Substitutions in a nanobody against a Sphingomonas ferredoxin subunit

The target was the ferredoxin subunit of a nitrite reductase or ring-hydroxylating dioxygenase from Sphingomonas sp. YR710.

Target sequence: MIPWSAGTVSERPEAIDEHVSLVPIGIAGRPFGCPGTGRVMTFTRVCGIDDVGPLGKNSFYLMDVGIEVLILRDRQGVMRAFEGVCPHEDYPLVEGHFDGSTITCAAHGWIIDGITGKGVSPASCRIAAYPLKVEGGDIFVDFDNQLEN

Starting nanobody, numbered sequentially along the chain: QVQLVESGGGSVQAGGSLRLSCAASGSLSSVNYMGWFRQAPGKEREGVAALRLRSDRTYYANSVKGRFTVSLDNAKNTVYLQMNSLKPEDTALYYCAATVRLRRGGGWAEYEFYWGQGTQVTVSA

Predicted starting complex, target first:
Amino acid sequence: MIPWSAGTVSERPEAIDEHVSLVPIGIAGRPFGCPGTGRVMTFTRVCGIDDVGPLGKNSFYLMDVGIEVLILRDRQGVMRAFEGVCPHEDYPLVEGHFDGSTITCAAHGWIIDGITGKGVSPASCRIAAYPLKVEGGDIFVDFDNQLEN
Amino acid sequence: QVQLVESGGGSVQAGGSLRLSCAASGSLSSVNYMGWFRQAPGKEREGVAALRLRSDRTYYANSVKGRFTVSLDNAKNTVYLQMNSLKPEDTALYYCAATVRLRRGGGWAEYEFYWGQGTQVTVSA
């Protein structure tokens, strides 16, 4: 696992820092899981819990994984991780609007359920959802075991 | 399919500069990010700098921030890494990379990296 840094894009900075935080949580001898299995979990640190405000969103590009991740914090304080680009034309979803339940893409107005990652309009689209945990004030995401949606 | 060819590596004394180039051929329509990785002997490969295509966003490892600049010439499909104030710890094999997003049915997304062959950078004390 190659070190990287995560930063915030909620203020739309022109450059986003990456820094290293790697403590793999390995499960000895198990292959990385297929979607839906969940048996092998490899959590990567993305950001601090304070990097995502109440009813807020933020996104991070993890160079070593090659994924832009969107972190949402809903009205109940539940944090969830999703693929951070719109399924239409890969526009960054963090640029859109989050009302606490849905994300609306700024480019073409596609609407996605912020709990499941399933499309609301159009209903045929979806974004990947990832397991997330909070530990020691930091947010960790497992990019190898997408949640079923 | 994307093919990547790096150039511009070499030897330089500490404090010097080098500019790496990465010429991309093939279709870039499915490429989301392009950037640079490096691997020093005995170390794991690490991300150095990246930019998002069709955007003005760039990303840097903390160890190179303020010293390295990534840029794109869209007309030439060429990504550059300008490396200034080089240090011996910057010595590594530098790889150009492109991240391609592959969307599977059922909402799955897979991301693949396409790699160049690498270009050596050696910084002497």

Every structure and effect on binding described here came from computation, not experiment.

Predicted affinity following p.Arg52Gln and p.Ser55Gly, both in CDR2, turned out higher than at the start. Arg52 had formed a salt bridge with target Glu68, whereas Gln52 made a hydrogen bond to it and still rested on target Pro92. Ser55 had no steady contact, and Gly55 only grazed target Tyr91 and Pro92. Smaller residues may have let the loop settle differently, since binder Tyr59 also gained a hydrogen bond to Glu68. This mutant became the baseline.

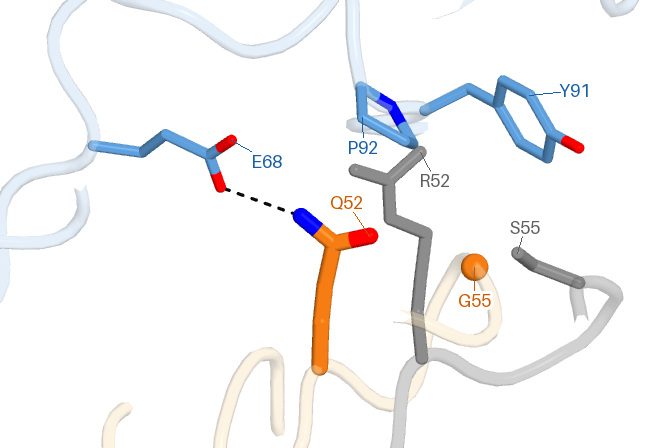
Substitutions p.Arg52Gln and p.Ser55Gly near target Glu68, Tyr91 and Pro92, with old side chains gray, new ones orange and target residues blue. Dashes in these pictures mark polar contacts in a single prediction; only those that persist from model to model count as bonds in the text.

For the mutant with p.Tyr33Ile in CDR1 and p.Gly107Pro in CDR3, predicted affinity fell. Ile33 lay against target Tyr61 and Glu68 but could not reproduce the tyrosine's hydrogen bond to Glu68. Proline, which has no backbone NH, lost the main-chain hydrogen bond between Gly107 and target Ala128. Either loss could have mattered, and the baseline stood.

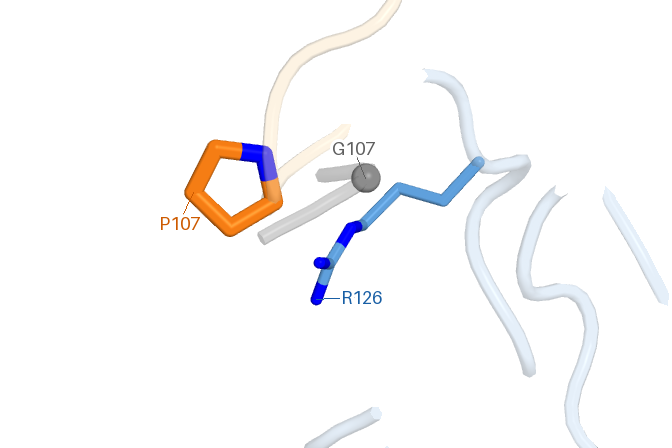
Substitution p.Gly107Pro beside target Arg126.

With p.Tyr33Gln and p.Arg57Leu, modelled binding was greatly weakened. Gln33 hydrogen-bonded to target Tyr61 and Glu68, while Leu57 in CDR2 traded the arginine's contact with target Val94 for Pro92 and Glu95. Binder Asn32 lost its hydrogen bond to target Asp90. A bond to Glu68 was apparently not enough, and the missing ring at 33 was one possible cause. Both were discarded.

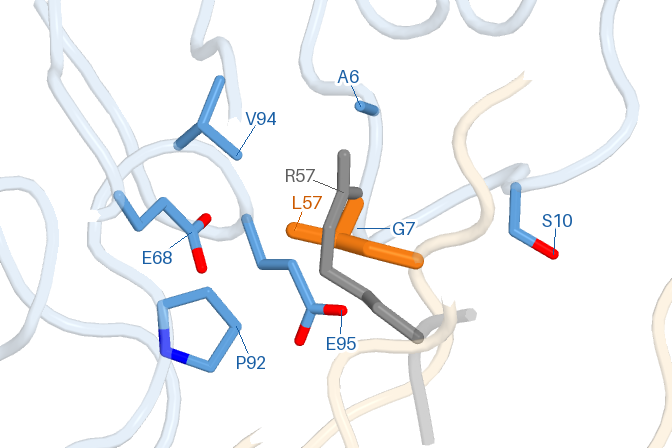
Substitution p.Arg57Leu with target residues including Pro92, Val94 and Glu95.

Once p.Asn32Ala and p.Tyr33Leu were introduced into CDR1, the predicted interaction weakened. Ala32 gave up the hydrogen bond to target Asp90, and Leu33 kept contact with target Tyr61 but not Glu68. Nonpolar side chains probably suited these two carboxylates poorly. Neither substitution was kept.

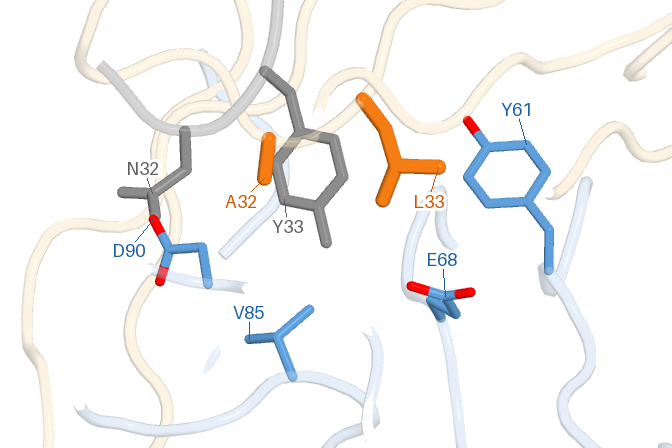
Substitutions p.Asn32Ala and p.Tyr33Leu near target Tyr61, Glu68, Val85 and Asp90.

Computed affinity following p.Trp108Phe in CDR3 was about the same. Phenylalanine leaned on target Gln146 as tryptophan had, suggesting that the larger ring system added little. The baseline retained Trp108.

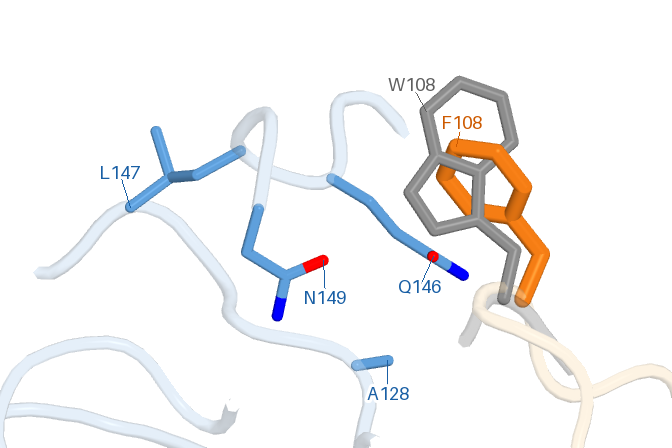
Substitution p.Trp108Phe near target Ala128, Gln146, Leu147 and Asn149.

For the p.Arg57Met and p.Gly107Ser mutant, predicted affinity stayed roughly level. Met57 extended the contact at target Val94 to Pro92 and Glu95. Ser107 exchanged the backbone hydrogen bond with target Ala128 for one with Gln146, which binder Trp108 no longer lay against. Gains and losses may have cancelled, and neither substitution was adopted.

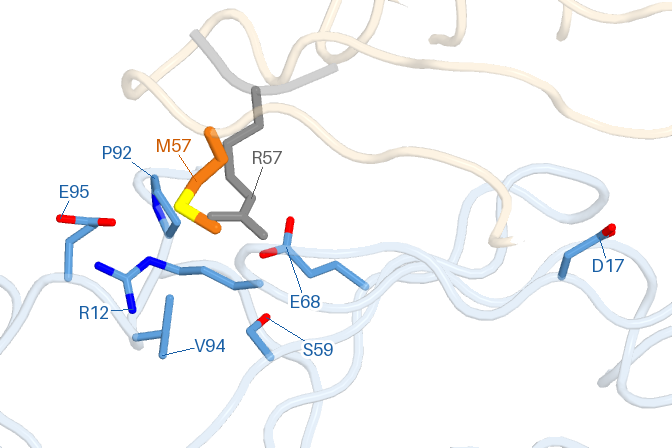
Substitution p.Arg57Met with target residues including Pro92, Val94 and Glu95.

The CDR3 pair p.Thr99Ile and p.Ala109Arg left modelled binding essentially unchanged. Both threonine and isoleucine at 99 merely brushed target Tyr61. Ala109 had skimmed target Glu83 and Gln146, and Arg109 settled against Glu83 without forming a salt bridge. A positive charge near an acid brought no evident benefit here, and the baseline remained.

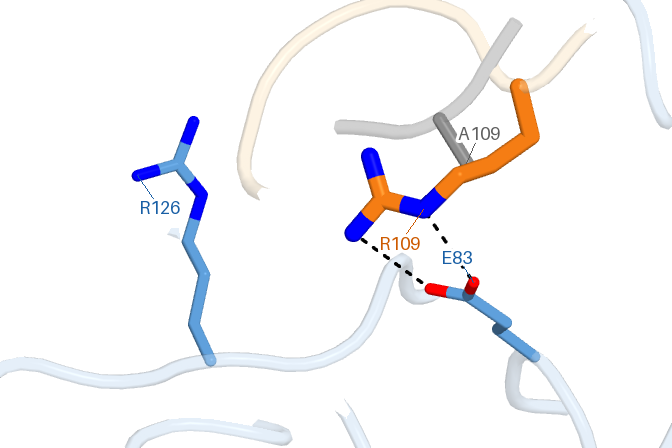
Substitution p.Ala109Arg near target Glu83 and Arg126.

Once p.Asp56Asn and p.Thr58Asp were introduced into CDR2, the predicted interaction persisted much as before. Asn56 removed a negative charge close to target Glu95, while position 58 had no steady contact in either form. The repulsion may have been mild, or its relief offset by the loss of binder Gln52's bond to target Glu68. The pair was not carried forward.

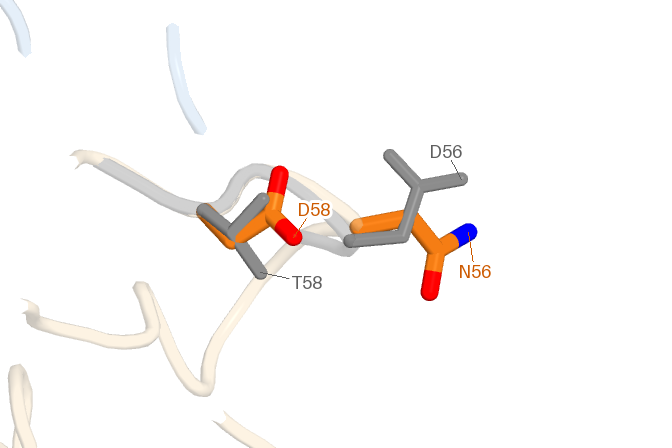
Substitutions p.Asp56Asn and p.Thr58Asp, with the old binder laid onto the new pose and no target residue close enough to draw.

Predicted affinity following p.Asn32Thr turned out higher. Threonine preserved the asparagine's hydrogen bond to target Asp90 and also packed against that residue, plausibly because its branched side chain offered a hydroxyl and a methyl together. As the pose adjusted, binder Gln52 switched its hydrogen bond from target Glu68 to the Asp90 backbone. Thr32 joined the baseline.

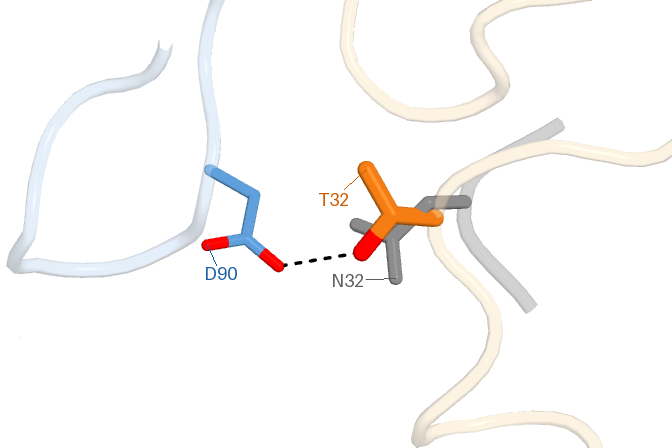
Substitution p.Asn32Thr beside target Asp90.

For the mutant with p.Tyr59Ile in CDR2 and p.Tyr111His in CDR3, expected affinity fell sharply. Ile59 kept contact with target Tyr61 and reached Met63, but lacked the hydroxyl that had bonded to Glu68. His111 stayed against target Ile67 and lost Gly66. Binder Thr32 and Gln52 also lost their hydrogen bonds to target Asp90. The missing Tyr59 hydroxyl was a plausible cause, though not an isolated one. The baseline was retained.

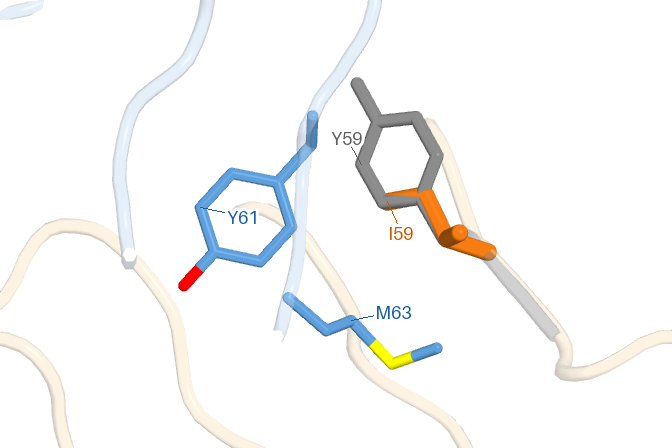
Substitution p.Tyr59Ile near target Tyr61 and Met63, with the old binder laid onto the new pose.

With p.Trp108Met and p.Tyr111Val, predicted binding was about equal to the baseline's. Met108 scarcely reached target Gln146, where tryptophan had rested, and Val111 kept the tyrosine's contact with target Gly66 but not Ile67. Neither aromatic side chain seemed essential, although the baseline kept both.

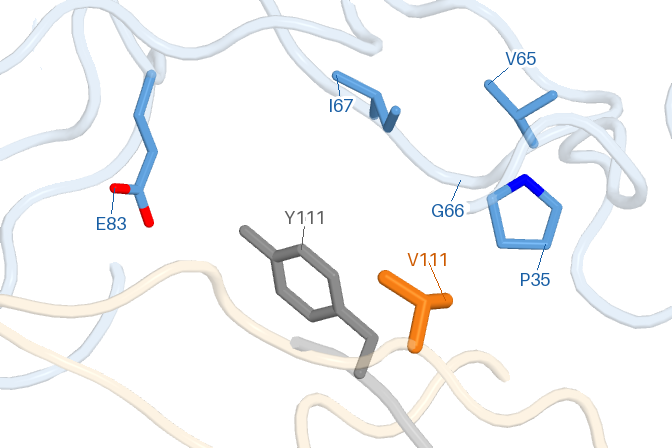
Substitution p.Tyr111Val with target residues including Val65, Gly66 and Ile67.

Once p.Tyr33His and p.Tyr111Thr were introduced, the modelled interaction strengthened. His33 kept the contact with target Tyr61 and the hydrogen bond to Glu68, and added packing against Glu68. Unlike isoleucine, glutamine or leucine, it combined a flat ring with a hydrogen-bond donor, as tyrosine had. Thr111 gave up target Ile67 but stayed on Gly66 and hydrogen-bonded to its backbone, which valine's side chain could not do. Elsewhere, binder Gln52 returned to Glu68, Arg54 formed a salt bridge with target Glu89, and Thr32 lost its hydrogen bond. Credit could not be divided, and both substitutions entered the baseline.

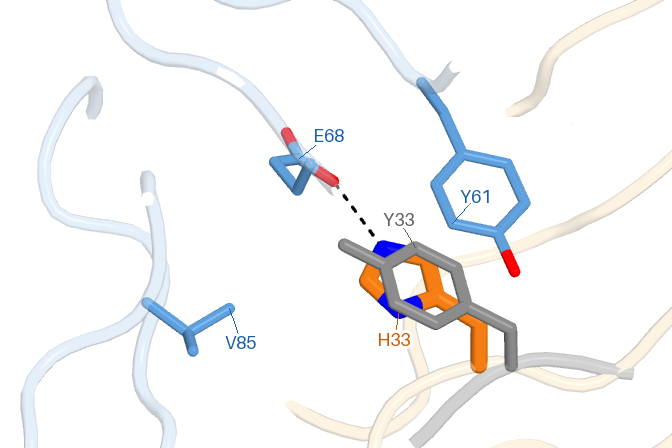
Substitution p.Tyr33His near target Tyr61, Glu68 and Val85.

Computed affinity following p.Leu51Ala and p.Arg57Lys in CDR2 was little changed. Position 51 made no steady contact before or after. Arg57 had hydrogen-bonded to target Asn58 and the Ser59 backbone and lain against Val94, whereas Lys57 only grazed Ser59 and Val94. Those arginine contacts therefore appeared dispensable. The baseline stayed as it was.

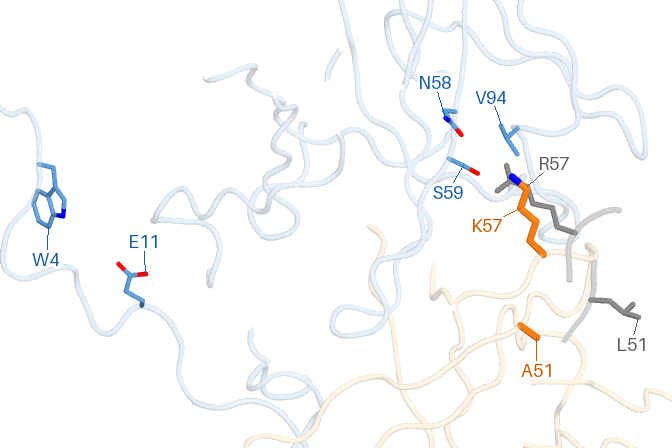
Substitutions p.Leu51Ala and p.Arg57Lys with target residues including Asn58, Ser59 and Val94.

For the reversion p.Gln52Arg, predicted affinity fell. Arginine replaced the hydrogen bond to target Glu68 with salt bridges to both Glu68 and Asp90, and still touched Pro92. However, binder His33 lost its packing on Glu68, and Arg54 and Arg57 lost hydrogen bonds to the target backbone. The longer side chain may have disturbed its neighbours more than the charge pairs repaid. Tested alone, this substitution supported Gln52, which was kept.

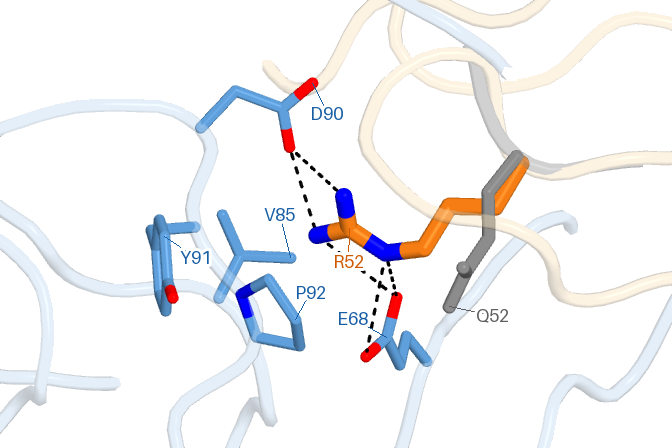
Substitution p.Gln52Arg near target Glu68, Asp90 and Pro92, with the old binder laid onto the new pose.

The substitution p.Asp56Pro left predicted binding about where it was. Proline rested against target Glu95 in place of a repelling charge. Binder Arg57 gained a salt bridge with Glu95 while Arg54 lost its own with target Glu89, perhaps an even trade. The baseline kept Asp56.

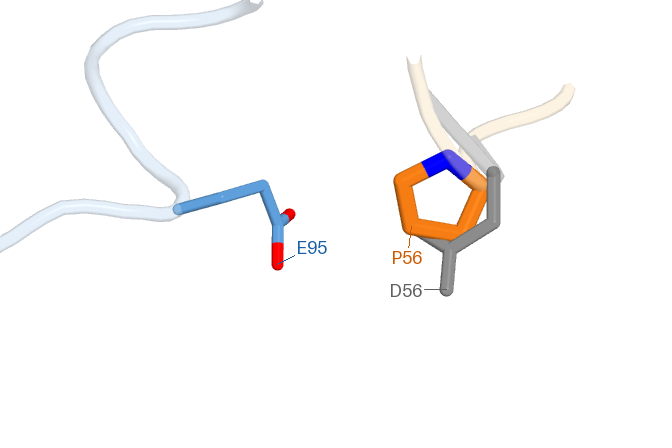
Substitution p.Asp56Pro beside target Glu95.

Once p.Gly55His and p.Phe113His were introduced, the computed interaction weakened greatly. Where glycine had made only glancing contact, His55 lay against target Tyr91 and Pro92 and bonded to the Glu89 backbone, while binder Gln52 lost its hold on target Glu68 and Pro92. In CDR3, His113 exchanged phenylalanine's packing on target Val65 and Gly66 for a hydrogen bond to the Asp64 backbone. Crowding at 55, lost nonpolar contact at 113, or both could have been responsible. Both were dropped.

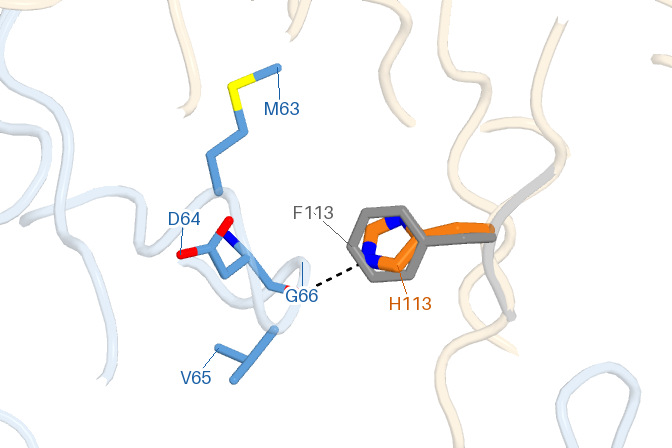
Substitution p.Phe113His near target Met63, Asp64, Val65 and Gly66.

Predicted affinity following p.Gly55Phe and p.Arg103Asn turned out lower. Phe55 spread over target Asp90, Tyr91 and Pro92, and binder Gln52 again lost Glu68 and Pro92, suggesting that bulk at 55 displaced it. In CDR3, Arg103 had formed salt bridges with target Glu83 and Asp90, bonded to the Val85 backbone and rested on Pro87. The short, neutral Asn103 kept none of this. The two effects could not be separated, and the baseline stood.

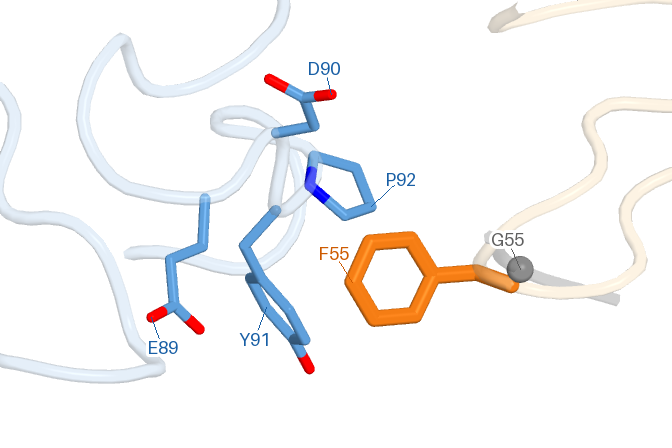
Substitution p.Gly55Phe near target Glu89, Asp90, Tyr91 and Pro92.

For the p.Asp56Gly mutant, expected affinity stayed about level. Glycine removed the charge near target Glu95 and made no steady contact. As with asparagine and proline, relieving this apparent repulsion brought no clear gain, and the substitution was not kept.

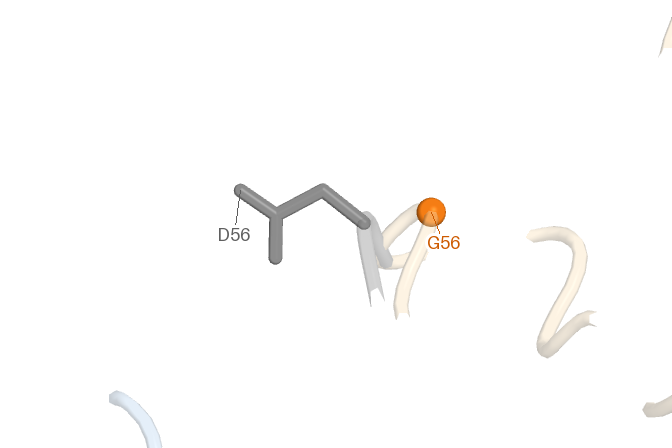
Substitution p.Asp56Gly, with no target residue close enough to draw.

The best design overall carried p.Asn32Thr, p.Tyr33His, p.Arg52Gln, p.Ser55Gly and p.Tyr111Thr. Its predicted binding was far better than that of the starting nanobody, and its interface was modelled with confidence.

Final sequence: QVQLVESGGGSVQAGGSLRLSCAASGSLSSVTHMGWFRQAPGKEREGVAALQLRGDRTYYANSVKGRFTVSLDNAKNTVYLQMNSLKPEDTALYYCAATVRLRRGGGWAETEFYWGQGTQVTVSA

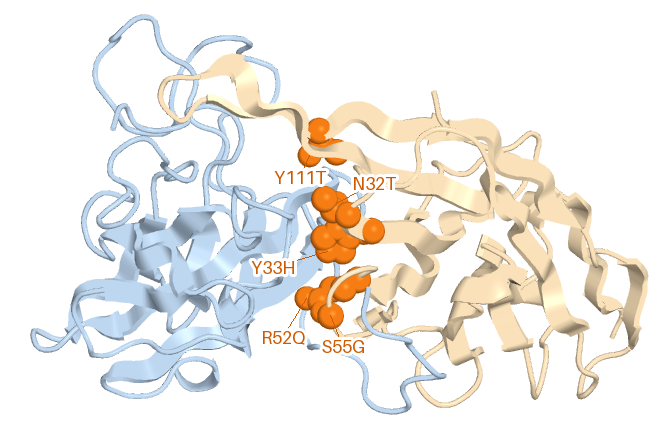
The whole final complex, with the target pale blue, the binder pale orange and side chains that differ from the start as orange spheres.

The predictions favored a binder that met target Tyr61 and Glu68 with hydrogen-bonding rings, His33 and Tyr59, alongside a neutral Gln52. Threonine was preferred over asparagine at binder position 32, against target Asp90. The target's acidic Glu83, Glu89 and Asp90 were paired with binder Arg54, Arg101 and Arg103, although none of these arginines was tested alone. Target Val65 and Gly66 appeared to suit a nonpolar ring at binder position 113, with a small hydroxyl side chain at 111 reaching the Gly66 backbone. Binder Phe37 and Ala50 covered target Met63 but were never varied.

The predictions disfavored arginine at binder position 52 and, with less certainty because the substitutions came in pairs, ringless residues at 33, bulk at 55, proline at 107, and removal of Tyr59, Arg103 or Phe113. Binder positions 56 and 108 were tolerant, as was 57 for methionine or lysine. Added salt bridges or packing did not reliably raise predicted affinity, particularly when neighbouring residues lost their contacts.